A tyrosine, set in a loop between a proline and two glutamates, is the landmark of this site on NIF3, the NGG1p interacting factor 3 protein from Actinomycetes. Beside it lie two alanine-rich helices. The binder is a helical miniprotein of 75 residues.

Target sequence: MTSARPDAPGSEGSRPLAPDASPPGRPTRSSGPLDVLVFYSPVEATETVLAAVFAAGAGAIGDYTECAWLVEGSGRFRPGSGARPAIGQVGELEELPEHRVEVVLPRHRRREVVAALRAAHPYEEPAFHVLETADIDPA

Starting binder: GDEERRRRIERFYRLIRRMARRMGKSEEMLLDFVELILRANGYSLDDVFDDEELLEELEEMLEEEARLREKYRGR

Backbone model:
Amino acid sequence: MTSARPDAPGSEGSRPLAPDASPPGRPTRSSGPLDVLVFYSPVEATETVLAAVFAAGAGAIGDYTECAWLVEGSGRFRPGSGARPAIGQVGELEELPEHRVEVVLPRHRRREVVAALRAAHPYEEPAFHVLETADIDPA
Amino acid sequence: GDEERRRRIERFYRLIRRMARRMGKSEEMLLDFVELILRANGYSLDDVFDDEELLEELEEMLEEEARLREKYRGR
């Protein structure tokens, strides 16, 4: 159910809780400065993390919503002695496919977007950064 | 009716408690996540309490979330 109303029973795509990719109508323009959230997720979790950060207000560029850029690569980590890894063993280097994802967000939504990321991300310590953009449209 | 809605409410909060425990998250954090996702899809908790299929879809989503967190525990 990607819209406000559920589609007919038996929709064949992903479950309806995933966002609808259809462009919205003409949204009100966001005001204020933008940040960029950069996060890393195992490839199978990326859709869910994106849905959460979009729901918290990230991903709008002009009239387009749910905007993100992503690239698949290899994530690497070595679990420390305090970790209880389900994958790999303490002290051994692990690698797995991950996406590096970029999503814009209104700066005033930063706390909510980061909270959404932490809530949706499957890692206990997700890797992410928030970058501030420069003002390029001076008065 | 009222009784079916009441049973769905009870089932929902049991689901939240169970899944929060599996995921190592507080019930509040998980509930906030659920409300956020529902709102993004145009739903509220009342819609979940009124719609058996929506509750079932939510259960499936949370089962998948728990599987992912268990798979990547310690990361």
């Amino acid at each position: 159910m990607t819209s406000a109303r559920p589609d007919a029973p038996g929709s064949e795509g992903s479950r309806p809780l995933a966002p609808d990719a259809s462009p919205p109508g003409r949204p009100t323009r966001s005001s204020g400065p933008l940040d960029v959230l950069v996060f890393y997720s195992p490839v199978e979790a990326t859709e869910t993390v994106l849905a959460a950060v979009f729901a918290a207000g990230a991903g709008a560029i002009g009239d387009y919503t749910e905007c993100a850029w992503l690239v698949e690569g290899s994530g690497r980590f070595r679990p420390g002695s305090g970790a209880r890894p389900a994958i790999g063993q303490v002290g051994e280097l692990e690698e797995l496919p991950e996406h590096r994802v970029e999503v814009v967000l209104p700066r005033h939504r930063r706390r909510e977007v980061v909270a959404a990321l932490r809530a949706a991300h499957p890692y206990e310590e997700p890797a992410f950064h928030v970058l501030e953009t420069a003002d390029i449209d001076p008065a | 009716g009222d009784e079916e809605r009441r049973r769905r409410i009870e089932r929902f909060y049991r689901l939240i408690r169970r899944m929060a425990r599996r995921m190592g998250k507080s019930e509040e954090m998980l509930l906030d996540f659920v409300e956020l996702i529902l709102r993004a899809n145009g739903y509220s908790l009342d819609d979940v309490f009124d719609d058996e299929e929506l509750l079932e879809e939510l259960e499936e989503m949370l089962e998948e979330e728990a599987r992912l967190r268990e798979k990547y525990r310690g990361r």

All structures here are computer models, and all effects on binding are predictions from evaluating them, not measurements.

In the starting model, the binder's second helix lies across the target's alanines, while its fourth helix and tail reach the region around target Tyr123. Each mutant is compared with the baseline, the best design so far. Substitutions are always in the binder.

## Positions 61 and 69

The first mutant has phenylalanine in place of both Met61 and Arg69, in the fourth helix. The calculation strongly favors it. Met61 had no lasting contact, whereas Phe61 rests on target Thr48. Arg69 touched target Pro122 and hydrogen-bonded to the backbone of Ala119 and His121; Phe69 gives up those bonds and lies against His121 and Pro122. Binder Ile37 also leaves target Ala52, and binder Glu65 loses its hydrogen bond to Thr48.

Added nonpolar contact plausibly outweighs these losses, though neither phenylalanine can be credited alone. Both enter the baseline.

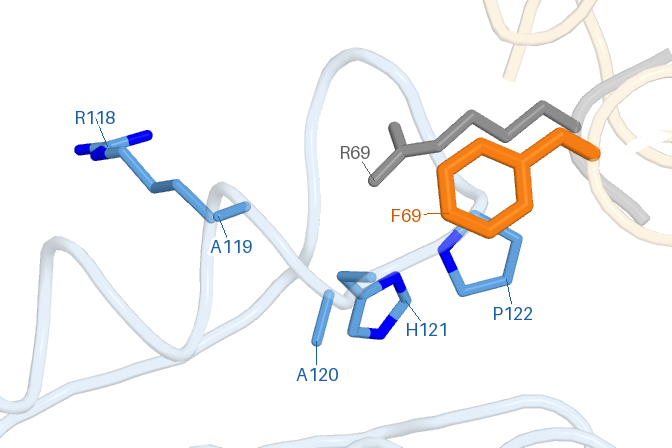
Phenylalanine in place of binder Arg69 near target His121 and Pro122, with the old side chain gray, the new one orange and target residues blue. These views use one predicted model apiece and draw its polar contacts as dashes; only those that persist from model to model count as bonds in the text.

## Positions 68 and 75

Alanine in place of Leu68, with lysine in place of Arg75, is strongly disfavored. Leu68, in the fourth helix, covered target Glu44 and Ala45. The terminal Arg75 lay on target Phe77 and Tyr123 and made backbone hydrogen bonds with Glu124 and Glu125. Neither replacement keeps a steady contact, and binder Leu36 slips off target Ala52. This pair alone cannot show which substitution is responsible.

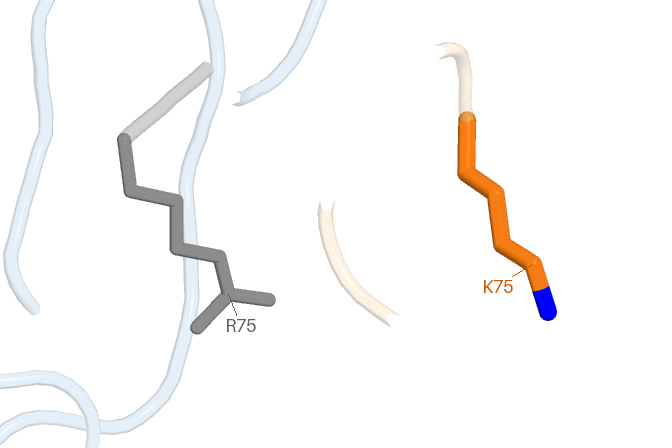
Lysine in place of binder Arg75, with the old binder laid onto the new pose and no target residue close enough to draw.

## Aspartate at 25, leucine at 75

With aspartate in place of Lys25 and leucine in place of Arg75, the calculation goes heavily against the mutant. No reliable bound arrangement emerges. Lys25, in a binder loop, had hydrogen-bonded to the backbone of target Arg118 and His121, where a helix ends. Exposed carbonyl oxygens at such a helix end suit a positive donor, so aspartate is probably a poor match, although the altered tail may contribute.

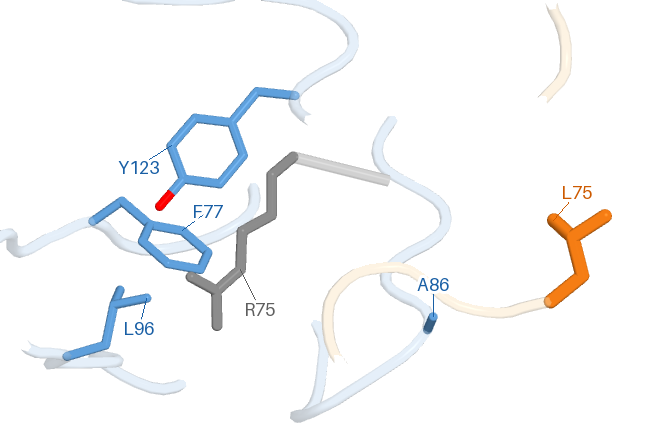
Leucine in place of binder Arg75, laid onto the baseline pose near target Phe77, Leu96 and Tyr123.

## Threonine at 25, histidine at 75

Threonine in place of Lys25, together with histidine in place of Arg75, is also strongly disfavored. Again the model cannot place the binder with confidence. Threonine brings no negative charge, but it lacks lysine's reach and positive tip, which may be what the target backbone requires. The effect of histidine cannot be separated out.

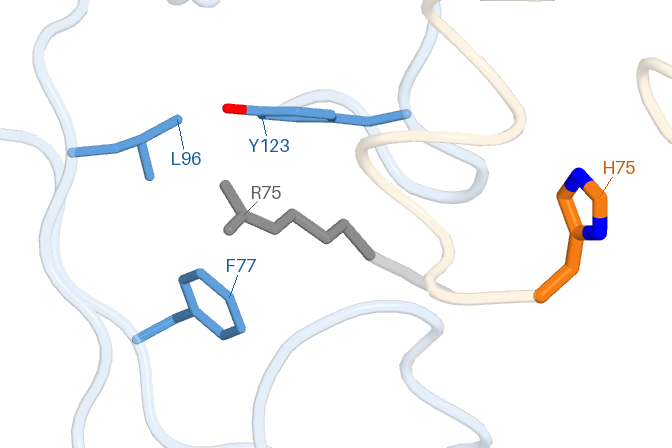
Histidine in place of binder Arg75, laid onto the baseline pose near target Phe77, Leu96 and Tyr123.

## Position 8

The calculation is essentially indifferent to asparagine in place of Arg8. Neither side chain on the first helix engages the target, so the lost charge has no evident role in the interface. The baseline stays.

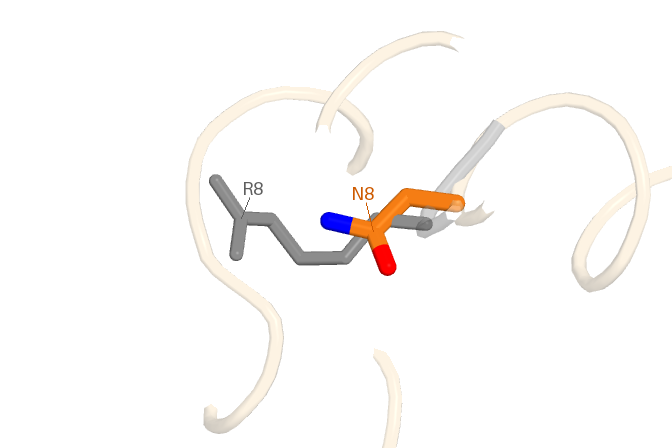
Asparagine in place of binder Arg8, with no target residue close enough to draw.

## Positions 46 and 73

Glutamate in place of Asp46 and lysine in place of Arg73 leave the prediction about level, and are not kept. Position 46, in the third helix, has no steady contact either way. Position 73, in the tail, hydrogen-bonds to target Ala86 from backbone to backbone, which lysine does as readily as arginine.

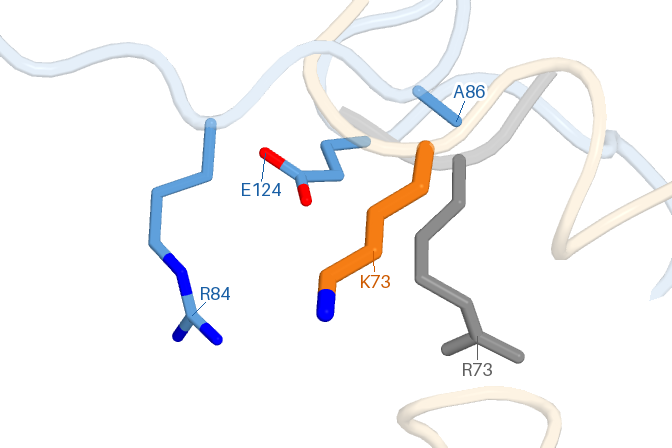
Lysine in place of binder Arg73, near target Arg84, Ala86 and Glu124.

## Position 36

Arginine in place of Leu36 is disfavored by the calculation. From the second helix, leucine spans target Ala52, Ala55, Ala56 and Ala116, bridging the two target helices. Arginine retains only Ala55 and Ala116. A floor of methyl groups offers little to a charged side chain, and probably fits a branched hydrocarbon better. Leucine stays.

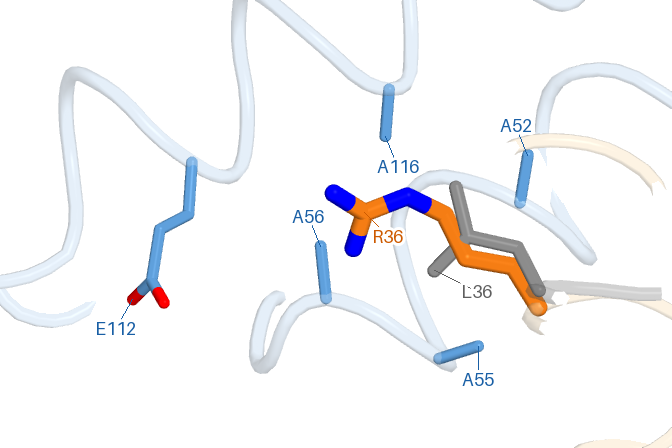
Arginine in place of binder Leu36, near target Ala52, Ala55, Ala56 and Ala116.

## Position 57

Valine in place of Glu57 is neither favored nor disfavored. This fourth-helix position holds no steady contact before or after, so the added hydrocarbon finds no partner. Binder Met29 loses touch with target Ala119 at no apparent cost, and the baseline is unchanged.

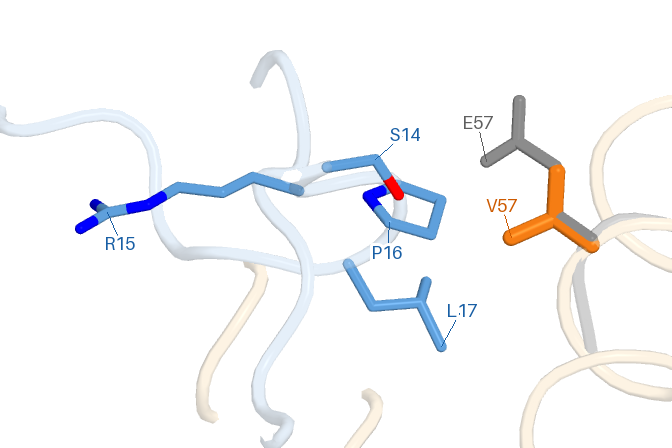
Valine in place of binder Glu57, with target Ser14, Arg15, Pro16 and Leu17 nearby.

## Position 32

Next comes leucine in place of Asp32, which the calculation favors. Aspartate made no lasting contact from the second helix, while leucine settles on target Ala115 and Ala119. Binder Arg39 also gains contact with target Ala55.

Position 32 lies one turn from Leu36, so the likely benefit is a longer nonpolar stripe facing the alanines. Here the gain belongs to a single substitution, and Leu32 joins the baseline.

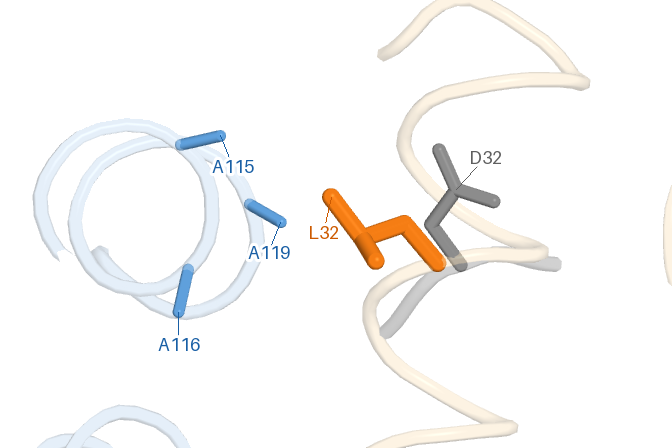
Leucine in place of binder Asp32, near target Ala115, Ala116 and Ala119.

## Positions 71 and 72

A mutant with asparagine in place of Lys71 and arginine in place of Tyr72 is disfavored. At the end of the fourth helix, Lys71 formed a salt bridge with target Glu44, which asparagine loses. Tyr72 hydrogen-bonded to Glu44 and nestled among Pro42, Ile87, Leu96, Pro122 and Tyr123. Arg72 supplies a salt bridge to Glu44 but none of that packing.

Elsewhere, binder Lys25 gains a hydrogen bond to the backbone of target Ala119, and binder Arg75 loses one to Glu124. The vacated pocket is a likely cost, though Asn71 may share the blame.

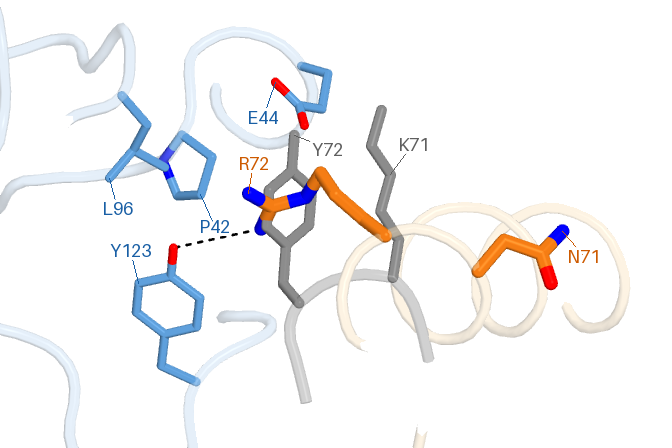
Arginine in place of binder Tyr72 and asparagine in place of Lys71, with the old binder laid onto the new pose near target Pro42, Glu44, Leu96 and Tyr123.

## Position 70

Isoleucine in place of Glu70 makes little difference to the calculation. Both only graze target Ala86 from the fourth helix, presumably too lightly for their chemistry to matter. Glutamate remains.

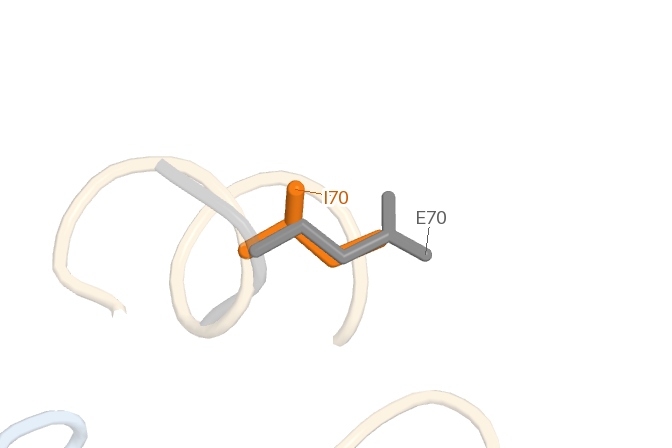
Isoleucine in place of binder Glu70, with no target residue close enough to draw.

## Positions 32 and 69

The calculation disfavors alanine in place of Leu32 combined with glycine in place of Phe69. Ala32 falls short of target Ala115 and Ala119, and Gly69 only brushes Pro122, where the ring had covered both it and His121. Binder Met29, Arg39 and Leu68 lose contact with target Arg118, Ala55 and Ala45, respectively, although binder Lys25 adds a hydrogen bond to the Ala119 backbone.

The interface appears to loosen when both side chains shrink, and glycine may also destabilize the helix. Neither substitution is kept.

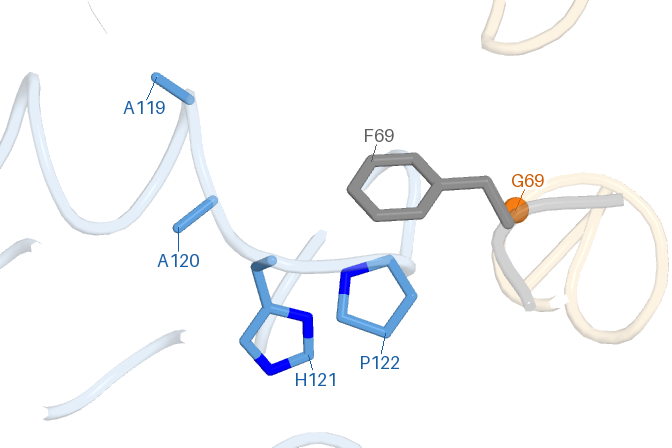
Glycine in place of binder Phe69, near target Ala119, Ala120, His121 and Pro122.

## Lysine at 75

Lysine in place of Arg75, now by itself, comes out about even with the baseline. It keeps contact with target Phe77 and Tyr123 and forms a salt bridge with Glu98, while giving up Leu96 and the hydrogen bonds to Tyr123, Glu124 and Glu125. Arginine stays.

This tolerance points to Ala68 as the main liability in the earlier mutant containing Lys75, although the baseline has since acquired Leu32.

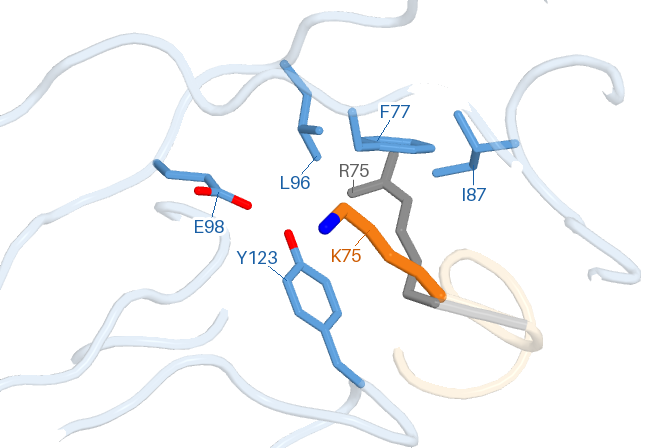
Lysine in place of binder Arg75, near target Phe77, Glu98 and Tyr123.

## Positions 72 and 75

With phenylalanine in place of Tyr72 and methionine in place of Arg75, the calculation shows no real preference. Phe72 loses contact with target Glu44, including the hydrogen bond, but fills the same nonpolar pocket. Met75 still lies on target Phe77 and Tyr123 and keeps the backbone bond to Glu125. The ring at 72 therefore seems to matter more than its hydroxyl, and a charge at 75 seems optional. The baseline stands.

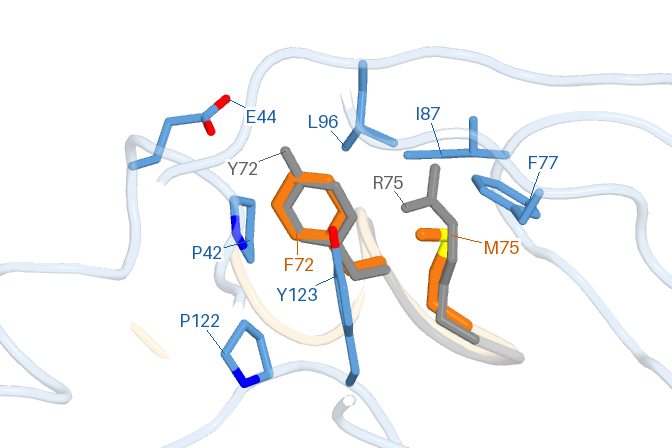
Phenylalanine in place of binder Tyr72 and methionine in place of Arg75, near target Pro42, Phe77, Ile87, Leu96 and Tyr123.

## Positions 25 and 72

Isoleucine in place of Lys25, paired with histidine in place of Tyr72, is heavily disfavored. The model finds no convincing complex. Isoleucine's side chain cannot donate hydrogen bonds to the target backbone, and histidine is smaller and more polar than the rings that fit beside target Ile87 and Leu96. Either change could be responsible.

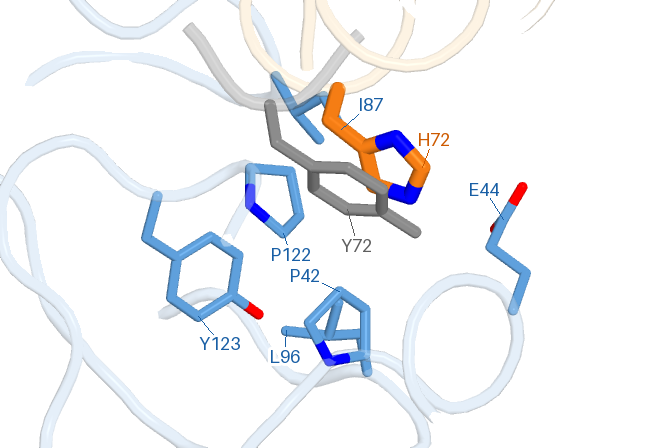
Histidine in place of binder Tyr72, laid onto the baseline pose near target Pro42, Ile87, Leu96, Pro122 and Tyr123.

## Tyrosine at 75

For tyrosine in place of Arg75, the prediction barely moves. The ring keeps target Phe77, Leu96 and Tyr123, adds Ile87 and preserves the backbone bonds to Glu124 and Glu125. It loses the hydrogen bond to Tyr123, perhaps offsetting the extra packing, and is not adopted.

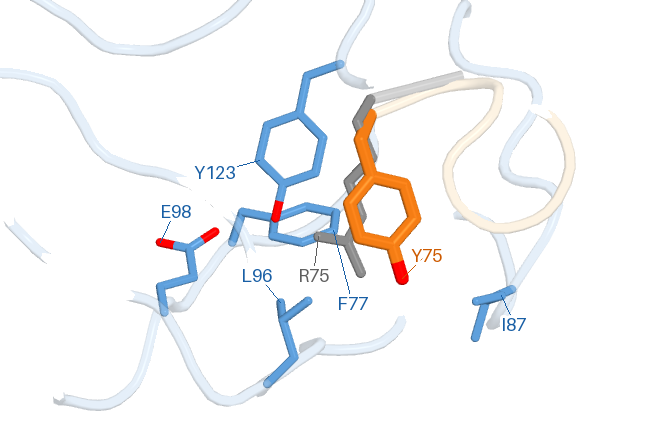
Tyrosine in place of binder Arg75, near target Phe77, Ile87, Leu96 and Tyr123.

## Positions 29 and 75

Tryptophan in place of Met29 and alanine in place of Arg75 together are strongly disfavored by the calculation. No dependable pose remains to inspect. Met29, in the second helix, lay against target Arg118 and Ala119, where a rigid indole may be too bulky. Alanine, meanwhile, is probably too short to cover target Phe77 and Tyr123. The two explanations cannot be told apart.

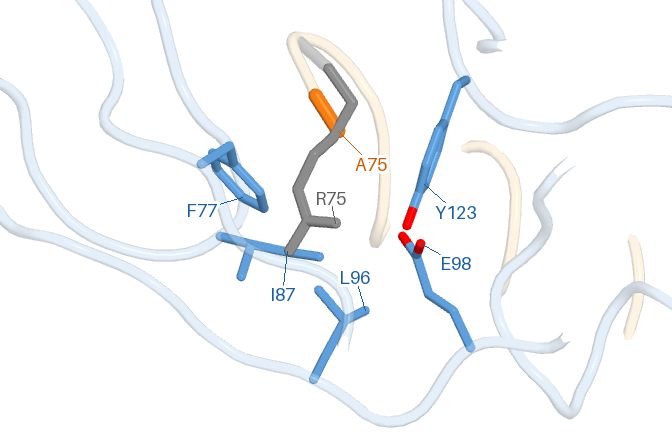
Alanine in place of binder Arg75, near target Phe77, Leu96 and Tyr123.

## Positions 25 and 68

Arginine in place of Lys25, with isoleucine in place of Leu68, is about as well favored as the baseline and does not replace it. Arg25 hydrogen-bonds to the backbone of target His121, Pro122 and Tyr123, whereas lysine reached Arg118 and His121. Ile68 keeps target Glu44 and exchanges Ala45 for Pro122, and binder Glu65 regains its hydrogen bond to Thr48. Both substitutions preserve side-chain character, which probably explains why they are tolerated.

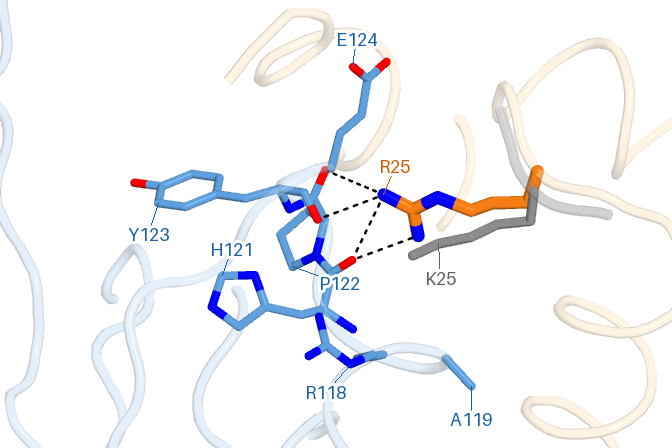
Arginine in place of binder Lys25, near target Arg118, His121, Pro122 and Tyr123.

## What the target asks of a binder

The best design has leucine in place of Asp32 and phenylalanine in place of both Met61 and Arg69. The calculation strongly favors it over the start and models its interface with confidence. Phe61 has no steady contact in this final model, so its contribution remains uncertain.

Final binder: GDEERRRRIERFYRLIRRMARRMGKSEEMLLLFVELILRANGYSLDDVFDDEELLEELEEFLEEEARLFEKYRGR

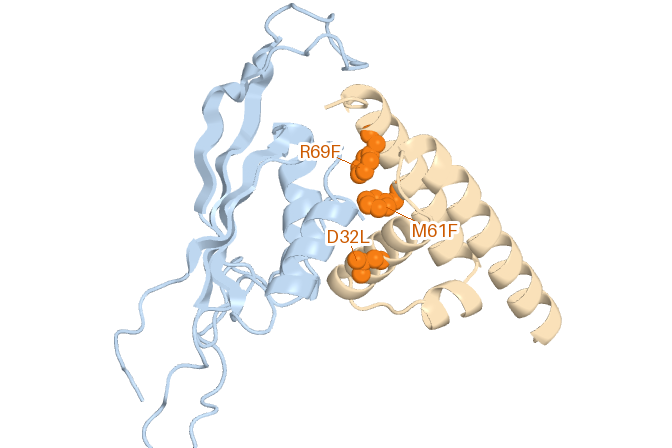
The final complex, with the target pale blue, the binder pale orange and side chains that differ from the start as orange spheres.

The predictions favor a nonpolar face against the target's alanine-rich helices, supplied by binder Met29, Leu32, Phe33 and Leu36. Single substitutions support leucine over aspartate at 32 and over arginine at 36.

Around the target's Tyr123 loop, they favor phenylalanine at binder position 69, tyrosine or phenylalanine at 72, and leucine or isoleucine at 68. Position 25 appears to need lysine or arginine to reach the target backbone. These preferences rest on paired substitutions and are less certain. Position 75 accepts arginine, lysine, methionine or tyrosine, all long enough to lie on target Phe77 and Tyr123.

The predictions argue against charge on the alanine patch and, more tentatively, against shrinking the packing side chains, removing the positive donor at 25 or putting arginine or histidine at 72. They show no gain from the changes tried at 8, 46, 57, 70 and 73, where the side chains have little hold on the target.